Nanobody design against a cupin domain from Thermotogota

A lone cysteine sits on a strand of our target, with an arginine and several acidic side chains close by. The target is a cupin type-2 domain-containing protein from Thermotogota, possibly one domain of it, and the binder is a nanobody of 125 residues. Every structure and binding effect here is a computer prediction, and nothing has been measured.

The target sequence: MKKVNMKELPVIFQKEGIKAKRIYDREAAQANIITIEPGYTLPLHTVPVDIFMFVLEGKGRFTIGDECFELTKHELIEGPKDVPHGIENTGNDPLKVLVVKTPRG

The starting nanobody: EVQLLESGGGLVQPGGSLRLSCAASGRTDSIFAMGWFRQAPGKGREFVATILWRSGYPYYGDSVKGRFTISRDNSKNTAYLQMNSLRAEDTAVYYCAALGPGSGSLRKEEGYDYWGQGTQVTVSS

Folding the sequences together gives this model.
């Protein structure tokens, strides 16, 4: 078993104030850290598996289907499979969100 | 505070089209979504459509899906509702509404913080 430090991991996606690092990738689960700069939005999209999202830093507005929720540090929200979800950074600091797919899909 | 100024209502024949506009002013940086509800004579207020402000993702009520299109122009702080294939059942007062900060349902009127004055749409022969 090896410890993973996200600071040493490569960015696997970067576009318009949004970047992602993959911190765990197994058949049973895939975990990414998504960083969204102030004023930027991860657009609504679907994934074919259930996910959960956990706020590590900052605050944001999460849209799940036709409901919206404001979340801050240490709050969790689920994203059911095939339900559109998106994230807007509503704060003045970077928003960091742990996003976990179970299974990896 | 956010103020909503509506326009574009009127009288139209069945099968016709109308375009509603809703221009926002004031603290528009707090708007999360903007859309329309409508109230027909003798009925309660019904969700019509809303659009997420930054992403442009639209939501539609079942009765208008496929006939109405919502859009927005962020540079003008204005939302638009294109209403095609209008029917007598579309006759109502249409209210522009904006959802501000916090949690809520995009399809329910109690989630919306700001409201326009309403504009009459009448579909009649």

We number both chains sequentially, without an antibody numbering scheme. That cysteine is target C68, and the binder's CDR3 runs alongside it, making backbone hydrogen bonds with target R61, D66, C68 and E70. From CDR1, binder F32 rests against target R61 and C68. CDR2 reaches the target's G39, E88 and the loops carrying L44, G65 and P84. Each round is compared with the reference, the best design so far, which is initially this one.

Round 1. We try F32->M, Y57->I and Y59->E together, and predicted binding is greatly reduced. The variant has no reliable docked position. Three aromatic rings go at once: binder F32 lay on target R61 and C68, Y57 on target L44 and P84, and Y59 on target G65 and D66. The new glutamate may also be repelled by target D66, but we cannot separate the three effects.

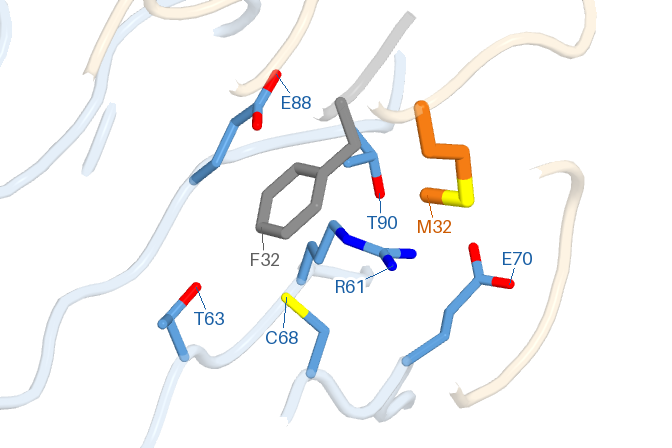
F32->M near target R61, C68 and E88, with the old side chain gray, the new one orange and target residues blue. Throughout, dashed lines are the polar contacts of just the one model drawn; the text follows the consensus of the predictions, so the two can differ.

Round 2. With G104->Y in CDR3, the nanobody is predicted to bind much worse, and its placement becomes uncertain. Binder G104 pairs backbone to backbone with target C68. Such a close approach probably leaves no room for a ring.

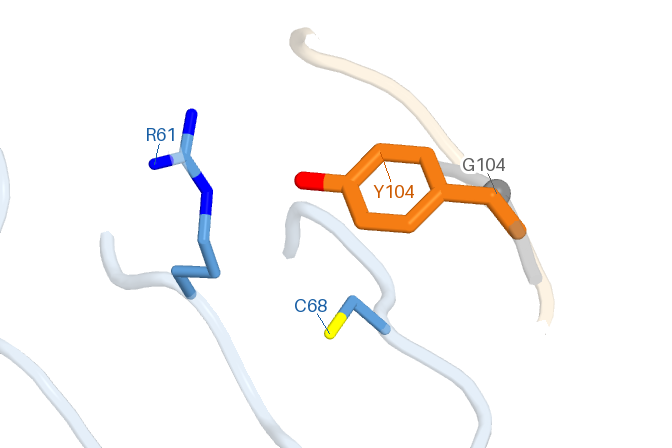
G104->Y beside target R61 and C68.

Round 3. Next comes S55->D in CDR2, and predicted binding is improved. The serine has no lasting contact, whereas the aspartate sits against target P43 and hydrogen-bonds to the backbone of target L44. A short carboxylate is a good acceptor for a loop's backbone NH, which plausibly explains the gain. This design becomes the reference.

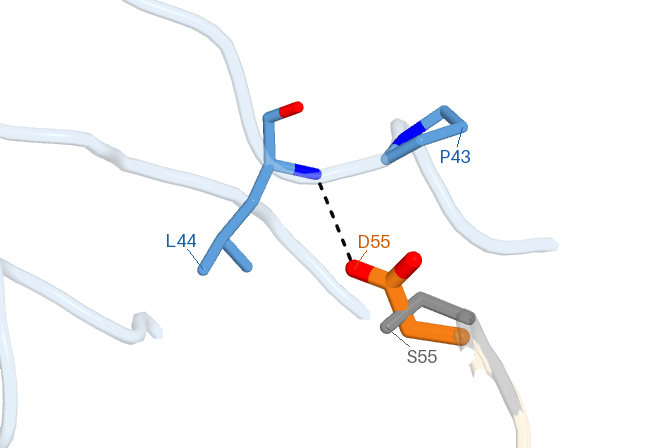
S55->D beside target P43 and L44.

Round 4. The combination Y59->W, S103->R and R107->N scores far below the reference. No dependable complex emerges. Binder Y59 was hydrogen-bonded to the backbone of target G65, S103 to the backbone of target E70, and R107 formed a salt bridge with target D66. Any of these replacements could be responsible.

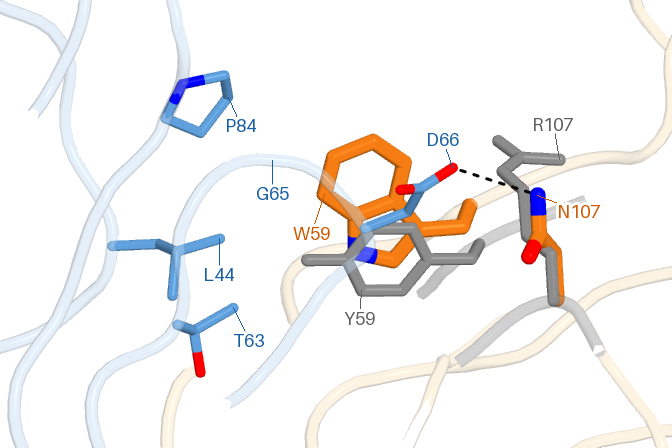
Y59->W and R107->N near target G65, D66 and P84.

Round 5. For L99->K in CDR3, predicted binding is reduced. The lysine still lies against target C68, which binder L106 now touches too. However, binder G100 loses its hydrogen bond to target R61, F32 its contact with target E88, and R54 its bond to the backbone of target N89. A positive charge close to the target's R61 may unsettle this region.

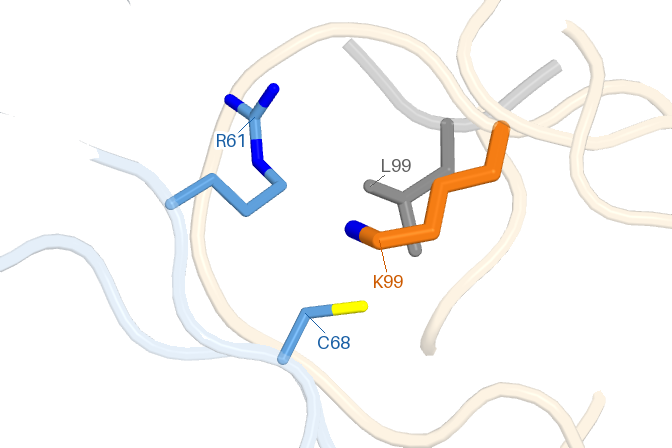
L99->K near target R61 and C68.

Round 6. One position along, G100->N scores well below the reference. Its backbone bond to target R61 survives, but binder F32 leaves target E88, R54 leaves target N89, and L99 leaves target C68. These modest losses hardly explain so large a drop. Perhaps the loop needs a conformation that glycine adopts more easily.

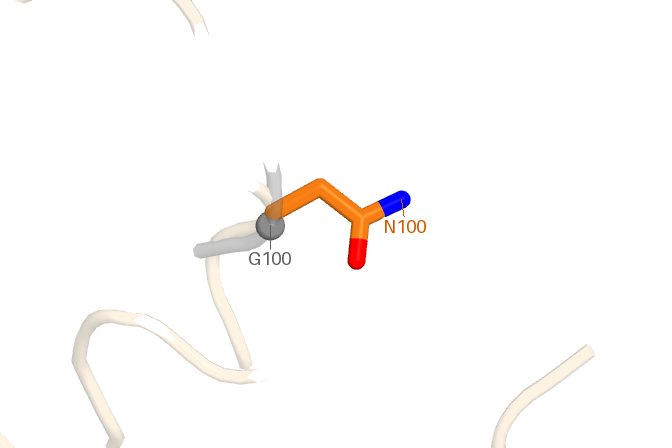
G100->N, with no target residue close enough to be drawn.

Round 7. We make D55->W, and the design is predicted to bind much worse. It no longer docks convincingly. Tryptophan cannot accept a hydrogen bond from the backbone of target L44 as aspartate can, and it is probably too bulky beside target P43. Serine also lacks that bond yet still docks, which points to size.

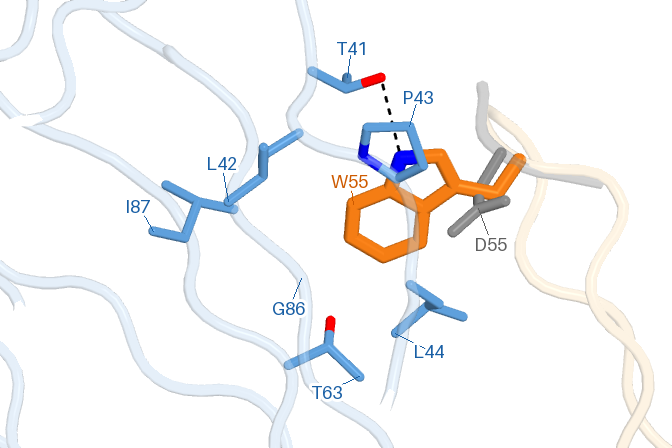
D55->W among target T41, P43 and L44.

Round 8. With G104->I, predicted binding is again sharply reduced. As with tyrosine, there is no trustworthy pose. A branched side chain and an aromatic one fare alike, suggesting that the backbone pairing with target C68 needs a very small residue.

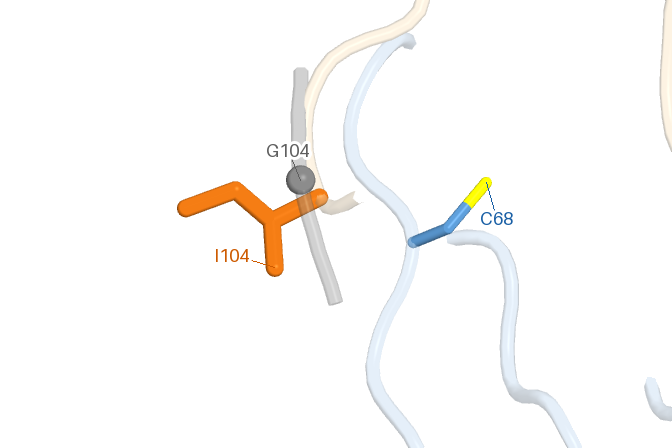
G104->I beside target C68.

Round 9. Together, L52->N, R54->N and S105->H score far below the reference. The model cannot place this variant with confidence. Binder L52 provided nonpolar contact with target L44, while R54 bridged to target E88 and bonded to the backbones of target G39 and N89. Binder S105 only grazed the target, so the CDR2 replacements are the likelier causes, though neither is isolated.

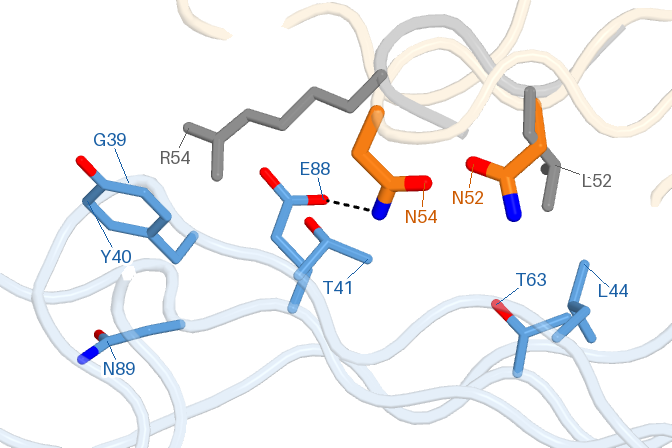
R54->N and L52->N near target G39, L44 and E88.

Round 10. Pairing S103->E with D113->N gives a design that is predicted to bind better. Binder E103 keeps the serine's contact with target F69 and its bond to the backbone of target E70, and now also lies against E70. Binder L106 gains target C68, while R54 loses target N89 and L99 loses C68. Position 113 has no steady contact either way. The longer side chain at 103 may help, but so may removing a negative charge at 113 when the site is acidic. Both replacements enter the reference.

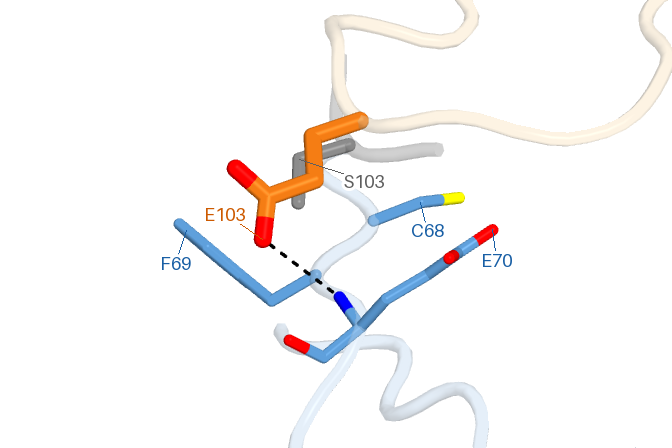
S103->E beside target C68, F69 and E70.

Round 11. Under F32->Q, R54->N and E103->W, predicted binding is heavily reduced. No clear binding position remains. The binder gives up its ring against target R61, C68 and E88, its salt bridge to target E88, and its glutamate along target F69 and E70. We cannot say which matters most.

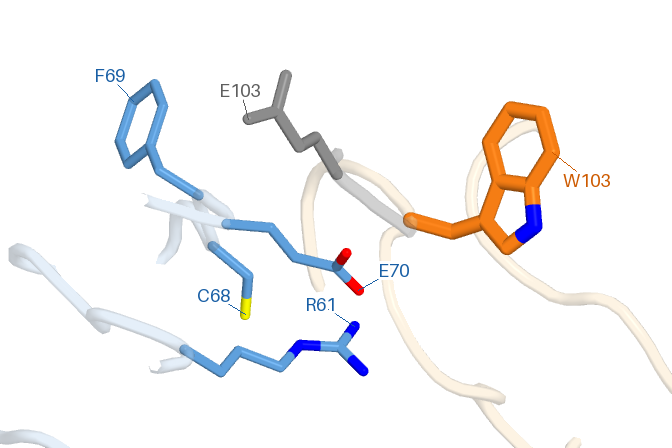
E103->W, laid onto the earlier design's pose, near target R61, F69 and E70.

Round 12. The conservative replacement L52->V scores below the reference. Valine still touches target L44, but binder F32 loses its contact with target E88. Being one carbon shorter, valine presumably fills the space against L44 less well.

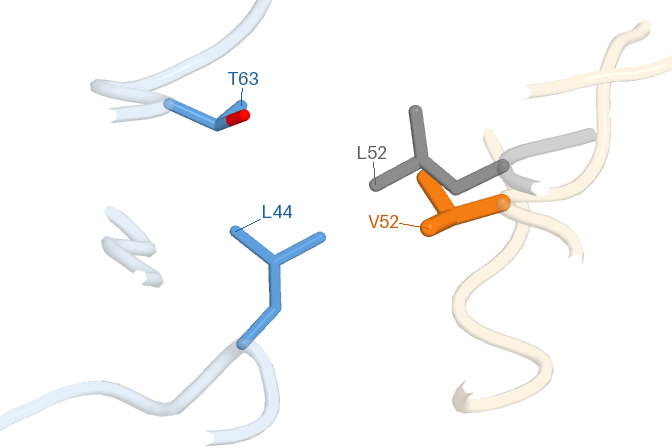
L52->V near target L44 and T63.

Round 13. With P101->H and G102->N, the nanobody is predicted to bind worse. Position 101 only brushes the target before and after. Binder G102 bonded to target R61 and E70 through its backbone, and the asparagine still bonds to both while also resting on E70. The contacts do not explain the decline, though losing a proline and a glycine could strain this part of CDR3.

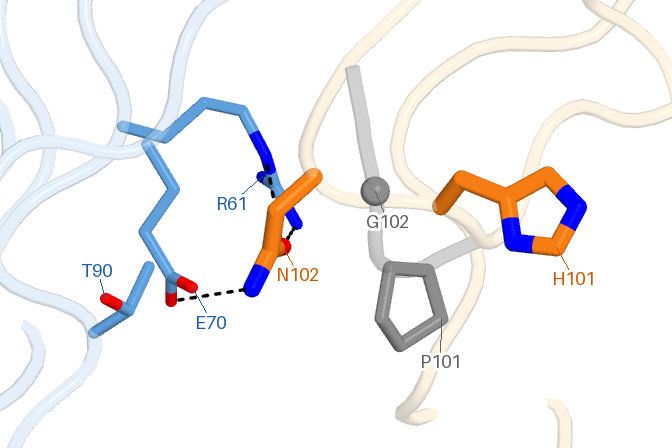
G102->N and P101->H near target R61 and E70.

Round 14. For R54->D alone, predicted binding is strongly reduced. The arginine formed a salt bridge with target E88 and bonded to the backbone of target G39. The aspartate finds a hydrogen bond to target T41, but brings a negative charge close to E88. Turning attraction into repulsion is the likely cost.

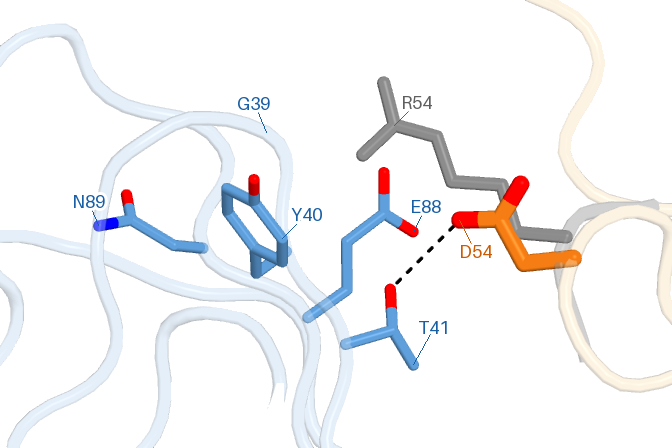
R54->D near target G39, T41 and E88.

Round 15. We try F32->Y, and predicted binding is essentially unchanged. Tyrosine keeps the contacts with target R61 and E88, though not C68. A six-membered ring apparently serves with or without a hydroxyl. The reference retains phenylalanine.

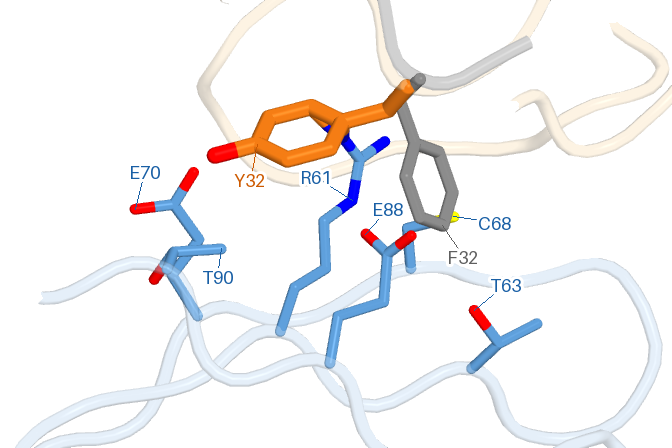
F32->Y near target R61, C68 and E88.

Round 16. F32->W with G102->K scores far below the reference. The tryptophan touches target R61 and C68 but not E88. The lysine makes no steady contact, so the backbone bonds from position 102 to target R61 and E70 are gone, and binder E103 no longer rests on E70. That disruption of CDR3 is a plausible cause, but the larger ring may contribute.

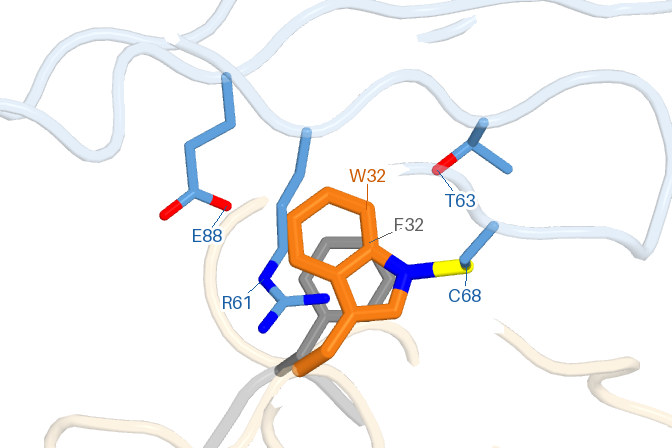
F32->W near target R61, C68 and E88.

Round 17. When R54->N is combined with L99->Q, predicted binding is reduced. Binder N54 hydrogen-bonds to target E88 but lacks the salt bridge and the hold on target G39. Binder Q99 bonds to target R61, which the leucine only grazed. Elsewhere, binder Y57 loses target P84, and E103 stops resting on target E70. The new neutral bonds seem insufficient to cover these losses.

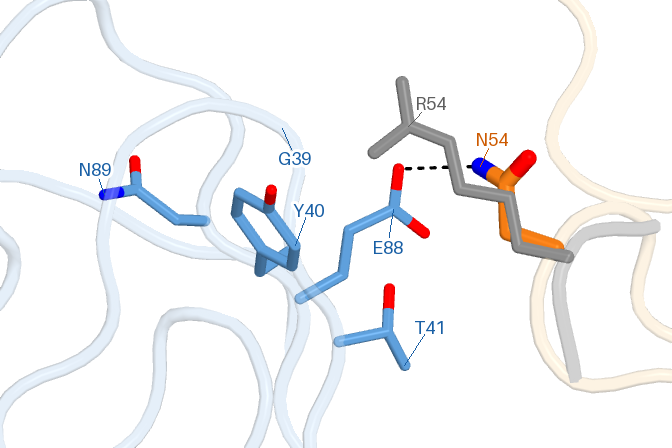
R54->N near target G39 and E88.

Round 18. The CDR3 replacements L99->F, S105->R and R107->I score above the reference. Binder F99 reaches target C68, whose sulfur is a suitable partner for an aromatic ring. Where the serine hardly touched, binder R105 forms a salt bridge with target D66 and lies along target E67. Binder I107 gives up the old salt bridge but stays against D66. In effect the positive charge moves two positions, although no single replacement can take the credit. All three are kept.

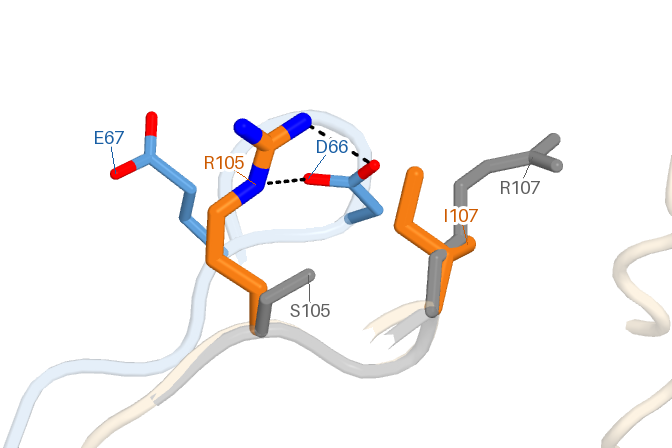
S105->R and R107->I beside target D66 and E67.

The design from round 18 is the best overall, carrying S55->D, L99->F, S103->E, S105->R, R107->I and D113->N. It is predicted to bind far better than the starting nanobody, with a confidently modelled interface.

The final sequence: EVQLLESGGGLVQPGGSLRLSCAASGRTDSIFAMGWFRQAPGKGREFVATILWRDGYPYYGDSVKGRFTISRDNSKNTAYLQMNSLRAEDTAVYYCAAFGPGEGRLIKEEGYNYWGQGTQVTVSS

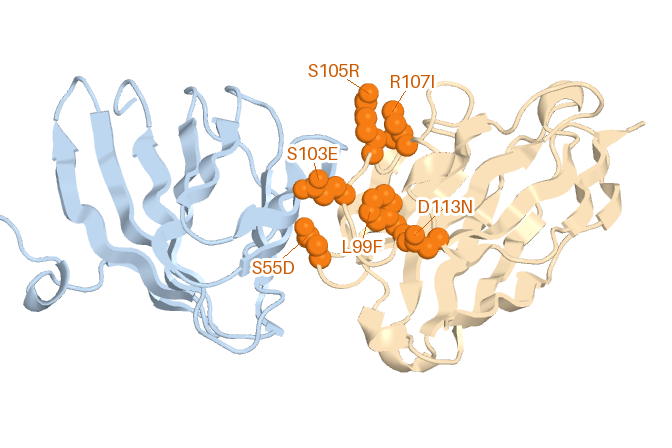
The whole final complex, with the target pale blue, the binder pale orange and side chains that differ from the start as orange spheres.

So what does this target want? The predictions favor a CDR3 that lies close along target D66 to E70 and bonds through its backbone, with glycine at binder positions 100 and 104, probably also 102, and L106 paired with target D66. Around target R61 and C68, they favor phenylalanine or tyrosine at binder 32 and a nonpolar residue at 99. They favor arginines facing the acids, at binder 54 for target E88 and at 105 or 107 for target D66. At the target's P43 and L44, they favor aspartate at binder 55 and leucine at 52. Binder Y57, Y59 and E103 complete the interface, although their replacements are tested only in combination.

The predictions argue against bulk at binder 55 or 104, asparagine at 100, lysine at 99, valine at 52, and a negative charge at 54 facing target E88.